Q: What is the target, and where does the binder sit?

A: It is YdaF, a putative ribosomal N-acetyltransferase from Acetobacterium. The site combines a largely hydrophobic patch, fringed with charged residues, and a neighbouring loop. An 80-residue minibinder meets these with its helix and third strand. All structures and effects of sequence changes here are computed, not measured.

Q: These are the starting sequences.

Target: MNVQLRNLKLNDAHSIMNHATGPVVRNLGKVAQKSFALDDIHSFILKDKNVYRVKQINKAIMYENKIIGTISLMIQEDDGSKSGELVFWIGESYWGRGITQNAIKEMCQLGLSEFNLVRIFAVPIFENIRARKVLEKSGFRLEGIMRKSVCLNDQVHNACMYTLLK

Binder: MSKKVVYRAIKKDDAGEFFEVTAARDDGGKISVSIEPAPDATEETEEPLAGYTPDVEEEVKEKTEQYRARQRFINWMRRS

Backbone model:
């Protein structure tokens, strides 16, 4: 599998913007297309200070020398739980090739081994069947459904708690 | 180096998630802004303290906007 993770670069932002065409947008109906602008991606990539108390590991998902998505691990450092939130996406044209599953495997290995996490979790919306199946194939277990826990476009949705335990 | 807290606030990002902003000034006059999730918060608050000056206000506004921008992309990723 030709999947690699690398650190994000500022000039990745345009490619990210081009690939971020919103599979969730389609799954949730009309939804305002993107809820973010190019400058939001720039702010995400540029972490010039230790302003944010949540430690973040952000990686470009590379396939055939192209950035096609991102994957992040947001680590909660002060509670002693050694827990991290996994957030990921790839461009829709790359779905169904096992790419996301390989990226998740690599990032989770990094979190469990290098950052000594004992718990990695993701919280997809209930209706995001694709993300839920990818997580299940990656060894995550559904711990529960947080009913009416997310408000998106003035509609209330359920979210799923998926976990991978060391 | 000691720091004096000159500003606290609880604010919301565009997804309605609360975060806490703390600004402090050290002995050399350097401003630092710290932002962290505030999952237990129920309302926005704002508390300028002794030493809150226009330069602190400007730094707080800049870092808060950067945080909100970053959270917009993160929140989109969570829903993807």
């Amino acid at each position: 599998m030709n999947v690699q993770l690398r650190n994000l670069k500022l000039n990745d932002a345009h490619s990210i913007m081009n690939h971020a065409t919103g599979p969730v947008v389609r799954n949730l109906g009309k939804v305002a297309q993107k809820s973010f602008a190019l400058d939001d991606i720039h702010s995400f990539i540029l972490k010039d200070k230790n302003v944010y108390r949540v430690k973040q590991i952000n990686k470009a998902i590379m396939y055939e020398n192209k950035i096609i998505g991102t994957i992040s691990l947001m680590i909660q450092e002060d509670d002693g739980s050694k827990s991290g939130e996994l957030v990921f996406w790839i461009g829709e044209s790359y779905w169904g090739r096992g790419i996301t599953q390989n990226a998740i495997k690599e990032m989770c290995q990094l979190g469990l081994s290098e950052f000594n996490l004992v718990r990695i979790f993701a919280v997809p919306i209930f209706e995001n069947i694709r993300a839920r199946k990818v997580l299940e194939k990656s060894g995550f277990r559904l711990e529960g459904i947080m009913r009416k826990s997310v408000c998106l476009n003035d509609q209330v949705h359920n979210a799923c708690m998926y976990t991978l335990l060391k | 180096m000691s720091k004096k807290v000159v500003y606290r606030a609880i604010k919301k990002d565009d997804a309605g998630e609360f975060f806490e902003v703390t600004a402090a000034r050290d002995d050399g006059g350097k401003i630092s802004v710290s932002i962290e999730p505030a999952p237990d918060a129920t309302e926005e608050t704002e508390e300028p303290l002794a030493g809150y000056t226009p330069d602190v206000e400007e730094e707080v506004k800049e870092k808060t906007e950067q945080y909100r921008a970053r959270q917009r992309f993160i929140n989109w990723m969570r829903r993807s």

Each design is compared with the best so far, the incumbent. Is A69R a predicted upgrade on the starting binder?

A: No, more of a sidegrade. Ala69, in the binder's helix, rests against the target's Asp40. Arginine keeps that contact and reaches Asp39, but forms no salt bridge with either acid. The starting binder stays.

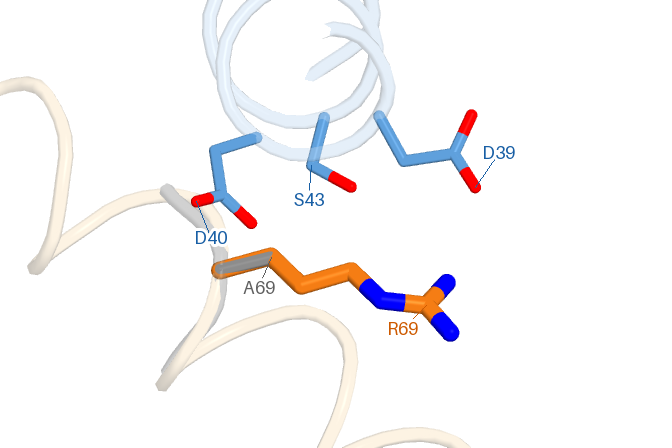
A69R beside target Asp39, Asp40 and Ser43, with the old side chain gray, the new one orange and target residues blue. Here and below, any dashes link polar atoms that lie close in one sampled model; the text counts only contacts that most of the models share.

Q: Does A69P weaken or strengthen the modelled grip?

A: It weakens it greatly, and no reliable bound arrangement emerges. Proline lacks a backbone amide hydrogen, so it probably disrupts the helix that carries most of the binder's contacts.

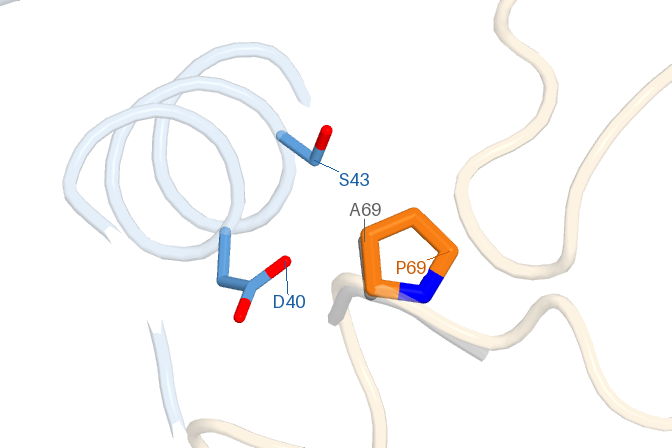
A69P near target Asp40 and Ser43.

Q: Is it correct that A69G is predicted to outperform the incumbent?

A: Correct, and it becomes the incumbent. Glycine only grazes the target's Asp40, and the binder's Arg72 stops packing against that residue too. Removing a methyl group might let the helix settle differently, but the contacts do not explain the gain.

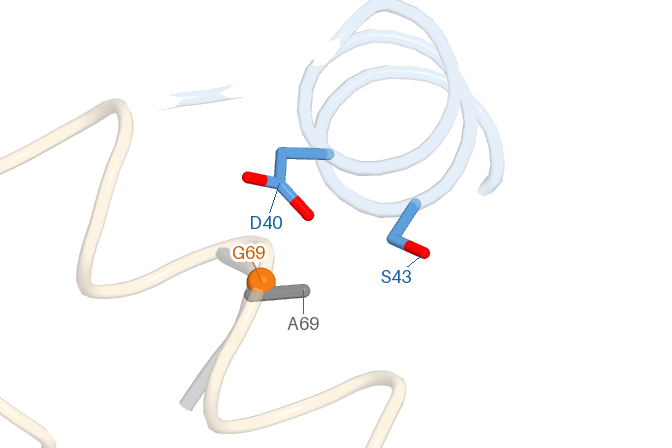
A69G near target Asp40 and Ser43.

Q: Is V33I expected to bind more or less avidly?

A: About equally. Val33, on the binder's third strand, brushes the target's Asn50 and Val51. The longer isoleucine sits more firmly against Val51, apparently to little benefit, and is not kept.

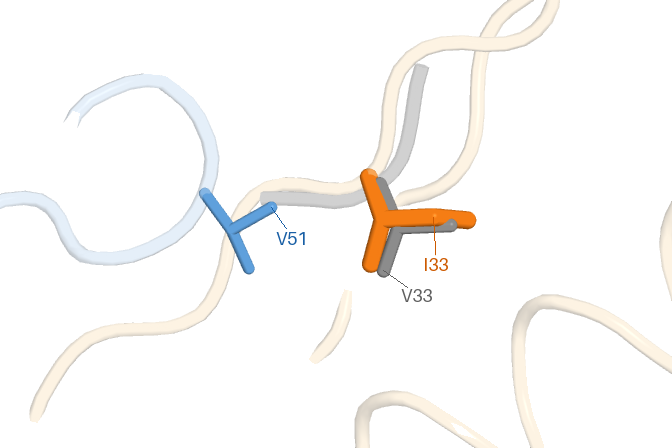
V33I beside target Val51.

Q: Is S34T with W76F an upgrade?

A: Yes, a predicted upgrade, and both carry forward. On the strand, Ser34 skims the target's Val51 and Arg53, whereas threonine, a good strand former, packs against Arg53. On the helix, phenylalanine retains tryptophan's contacts with the target's Ala20, Phe36 and Trp89 and adds Val24. The smaller ring may fit this hydrophobic hollow better, though either change could account for the gain.

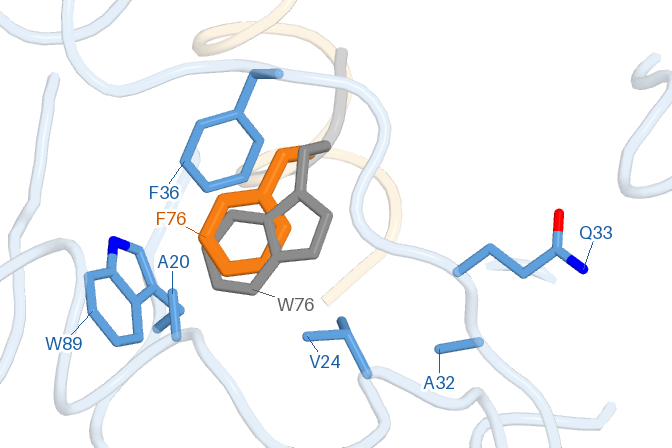
W76F among target Ala20, Val24, Phe36 and Trp89.

Q: What does Q66G do to the grip?

A: The predicted grip is essentially unchanged. Gln66, in the helix, hydrogen-bonds to the target's Tyr52, while glycine makes only glancing contact with Tyr52 and Ser43. The binder's Lys63 gains a backbone hydrogen bond to Tyr52, which may compensate. Gln66 stays.

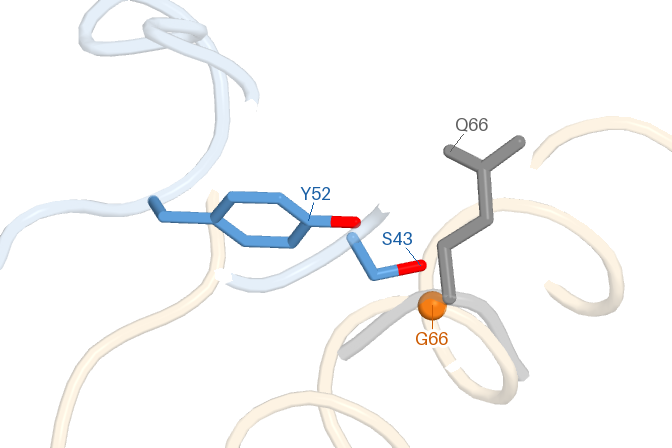
Q66G near target Ser43 and Tyr52.

Q: Does T34N outperform the incumbent?

A: No, it is predicted to underperform. Asparagine gives up threonine's packing on the target's Arg53 and just brushes Asn50 and Val51. The binder's Ile35 loses its backbone bond to Arg53 and shifts from Tyr52 to Val51, while Gln66 loses its bond to Tyr52. A new salt bridge joins binder Lys63 to target Asp48, but binder Glu65 approaches the like-charged target Asp40. Asparagine, a poorer strand former, probably loosens the backbone pairing.

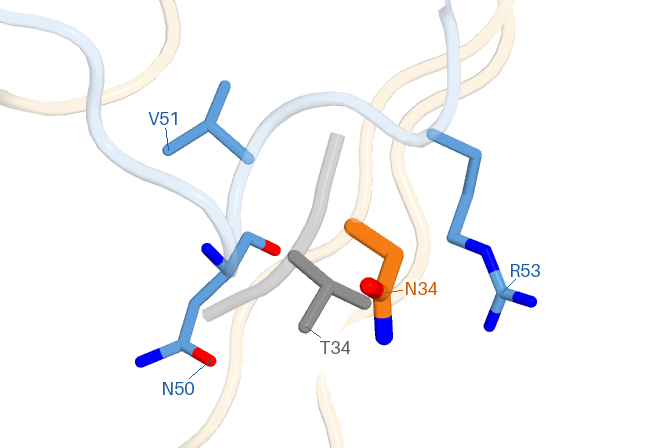
T34N beside target Asn50, Val51 and Arg53.

Q: Does I10T with Q66G bind more or less avidly?

A: About equally, by prediction, so neither is kept. Position 10, on the binder's first strand, has no lasting target contact as either residue. Gly66 again gives up the hydrogen bond to the target's Tyr52, and this time the binder's Tyr67 gains a backbone bond to it. The glutamine seems dispensable.

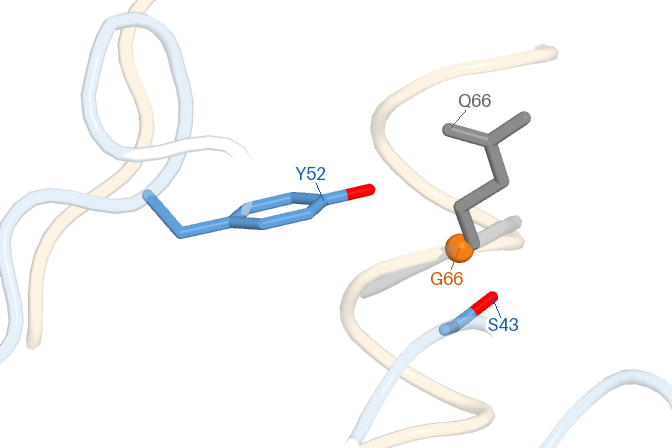
Q66G, from the design with I10T, near target Ser43 and Tyr52.

Q: Is R70M with S80A an upgrade?

A: Yes, it is a predicted upgrade and the new incumbent. Arg70, in the helix, lies against the target's Ser43 and Phe44 and hydrogen-bonds to Gln56. Methionine trades that bond for added packing on Lys47 and Tyr52, plausibly suiting a flexible, nonpolar chain between aromatic rings. At the binder's tip, Ala80 keeps serine's backbone bond to the target's Asn128 and adds contact with Trp89.

Elsewhere, binder Lys63 gains a backbone bond to target Tyr52, and binder Phe73 loses contact with target Trp89. The two changes' contributions cannot be separated.

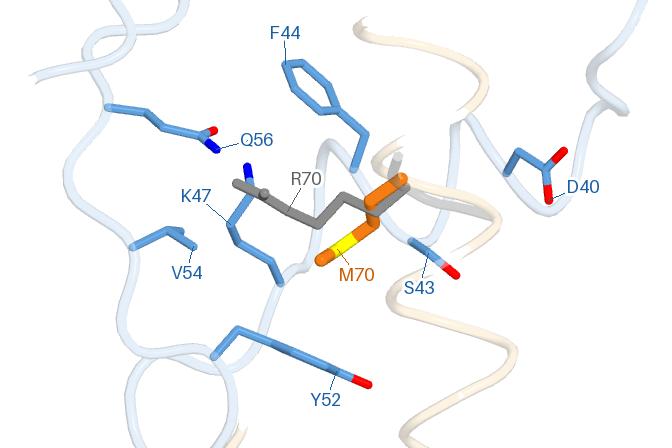
R70M among target Ser43, Phe44, Lys47, Tyr52 and Gln56.

Q: Does P37V with F73L weaken or strengthen the grip?

A: It sharply weakens the predicted grip, leaving no dependable placement. In the incumbent, Pro37 on the strand touches the target's Val54, and Phe73 on the helix nestles among the target's Ile16, Phe36, Ile41 and Phe44. Leucine may underfill that pocket, or losing proline's rigidity may unsettle the strand.

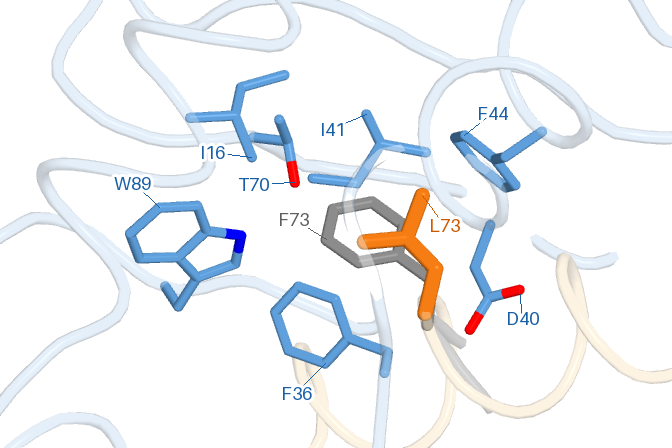
F73L, laid onto the earlier design's pose, among target Ile16, Phe36, Ile41 and Phe44.

Q: Is it correct that I35T with F76E outperforms the incumbent?

A: Incorrect; it is predicted to do far worse, with no credible docking. Ile35 pairs its backbone with the target's Val51 and Arg53 and leans on Tyr52. Phe76 is surrounded by the target's Ala20, Val24, Val25, Phe36 and Trp89. Burying glutamate's charge there is probably costly, and threonine offers Tyr52 less nonpolar surface, so both may contribute.

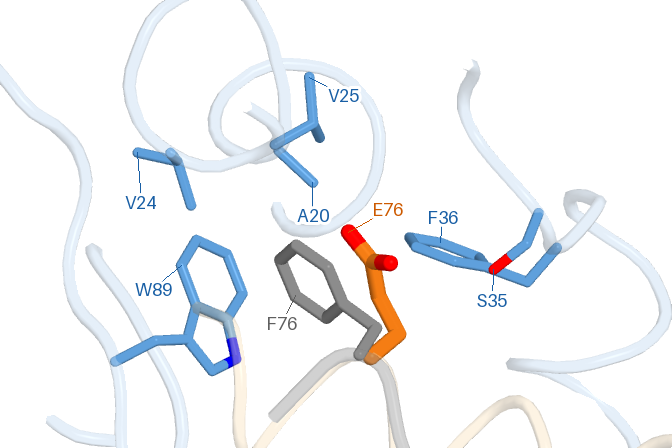
F76E, laid onto the earlier design's pose, among target Ala20, Val24, Val25, Phe36 and Trp89.

Q: Does K63V with F73Y bind more or less avidly?

A: Less avidly, in the prediction. In the helix, Val63 preserves lysine's backbone bond to the target's Tyr52 but packs on Tyr52 instead of Val51. Tyr73 keeps phenylalanine's hydrophobic neighbours and adds hydrogen bonds to the target's Thr70 and Trp89. These may not repay the burial of a hydroxyl, although valine, a poor helix former, could equally be responsible.

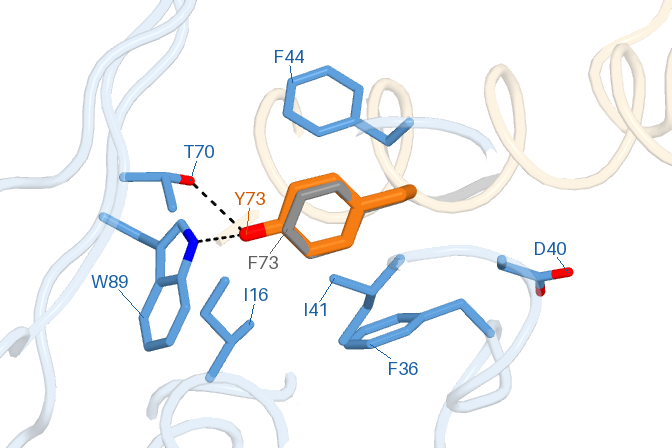
F73Y among target Ile16, Phe36, Ile41, Phe44, Thr70 and Trp89.

Q: Is K63D with R78L an upgrade?

A: No, a large predicted downgrade, with the binder's position unresolved. Arg78, near the helix's end, forms a salt bridge with the target's Glu85 and lies against Val87 and Val123. Leucine cannot supply that charge pairing. Aspartate also replaces the long lysine chain that reaches the target's Val51, so the cause is uncertain.

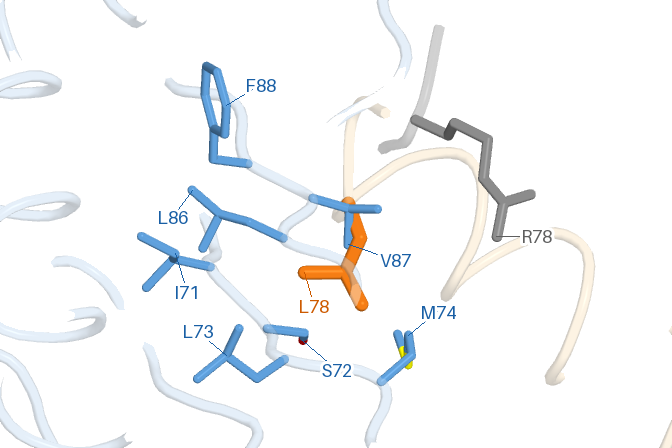
R78L, laid onto the earlier design's pose, near target Ser72, Met74, Val87 and Phe88.

Q: How does M70F with R79I affect the grip?

A: It weakens the modelled grip considerably. Phe70 keeps methionine's contacts and adds the target's Val54 and Gln56. Arg79, at the helix's end, hydrogen-bonds to the backbone of the target's Val123 and touches Ile125 and Leu152; isoleucine retains only Leu152. Around the target's Tyr52, binder Ile35 slips toward Val51, and bonds from binder Lys63 and Gln66 give way to backbone bonds from Gln66 and Tyr67. The rigid ring may crowd this region, or the lost arginine may matter more.

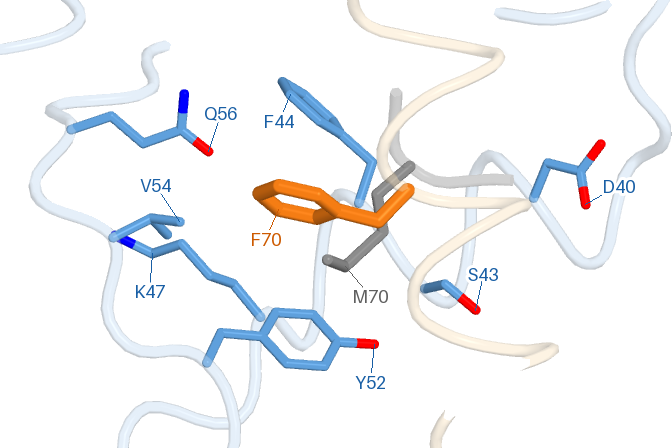
M70F among target Ser43, Phe44, Lys47, Tyr52, Val54 and Gln56.

Q: Does E36I with R72M outperform the incumbent?

A: No, its predicted performance is far poorer. On the strand, isoleucine lies against the target's Arg53 as glutamate does, but without the complementary charge. On the helix, Met72 keeps contact with the target's Ser35 and adds Phe36, but forfeits arginine's salt bridge to Asp40. Binder Arg78 and Arg79 also lose their packing on target Val123 and Leu152, respectively. Removing charges from the rim is a plausible cause.

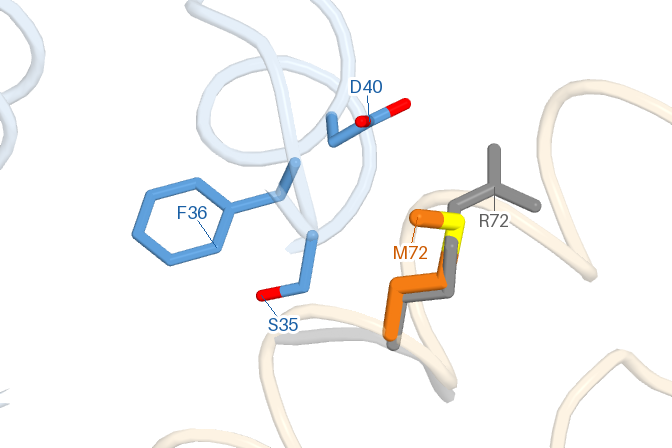
R72M beside target Ser35, Phe36 and Asp40.

Q: Does Q66H with R78E bind more or less avidly?

A: Far less avidly, according to the prediction, which yields no trustworthy complex. Histidine replaces the glutamine bonded to the target's Tyr52, and glutamate puts a negative charge where Arg78 pairs with the target's Glu85. Since position 66 tolerates glycine, repulsion at 78 is the likelier cause, though it is not tested alone.

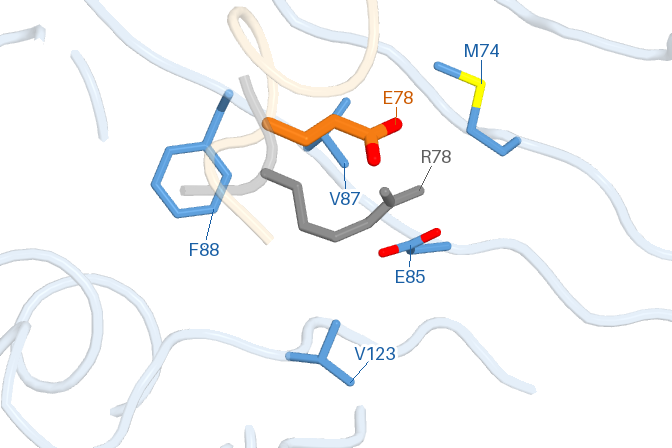
R78E, laid onto the earlier design's pose, near target Glu85, Val87 and Val123.

Q: Is F73Y with R78Q an upgrade?

A: No, a steep predicted downgrade, with no convincing binding arrangement. Tyrosine brings a hydroxyl into the pocket by the target's Phe44, and neutral glutamine cannot form a salt bridge with Glu85. The earlier Tyr73 design still docks with Arg78 present, which points toward the arginine, although that design also differs at position 63.

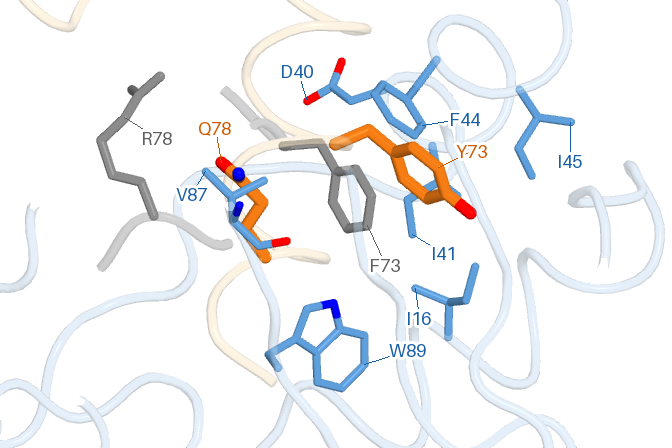
F73Y and R78Q, laid onto the earlier design's pose, near target Ile16, Phe44, Val87 and Trp89.

Q: Which design is best overall?

A: The one carrying S34T, A69G, R70M, W76F and S80A. Its predicted binding is far better than the starting binder's, and its interface is modelled with confidence.

Final binder: MSKKVVYRAIKKDDAGEFFEVTAARDDGGKISVTIEPAPDATEETEEPLAGYTPDVEEEVKEKTEQYRGMQRFINFMRRA

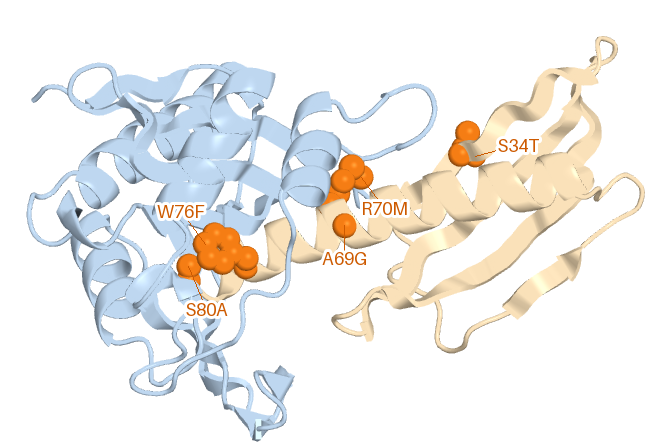
The final complex, with the target pale blue, the binder pale orange and side chains that differ from the start as orange spheres.

Q: What does this target want from a binder?

A: The predictions favor a helix with a hydrophobic face: Met70, Phe73, Ile74, Phe76 and Met77 cover the patch around the target's Phe36, Phe44 and Trp89. At its borders, they favor arginines at binder positions 72, 78 and 79, meeting the target's Asp40, Glu85 and Val123 backbone. The binder's strand pairs through Ile35 with the target's Val51 and Arg53, with threonine preferred to asparagine at 34. Glycine suits binder position 69, the best design has alanine at 80, and positions 33 and 66 have some latitude.

The predictions disfavor proline at 69, and designs that replace those arginines, alter Phe73, put a ring at 70 or bury a charge at 76. Apart from the proline, these warnings come from paired changes, so individual blame remains uncertain. Extra contacts alone do not ensure better predicted binding.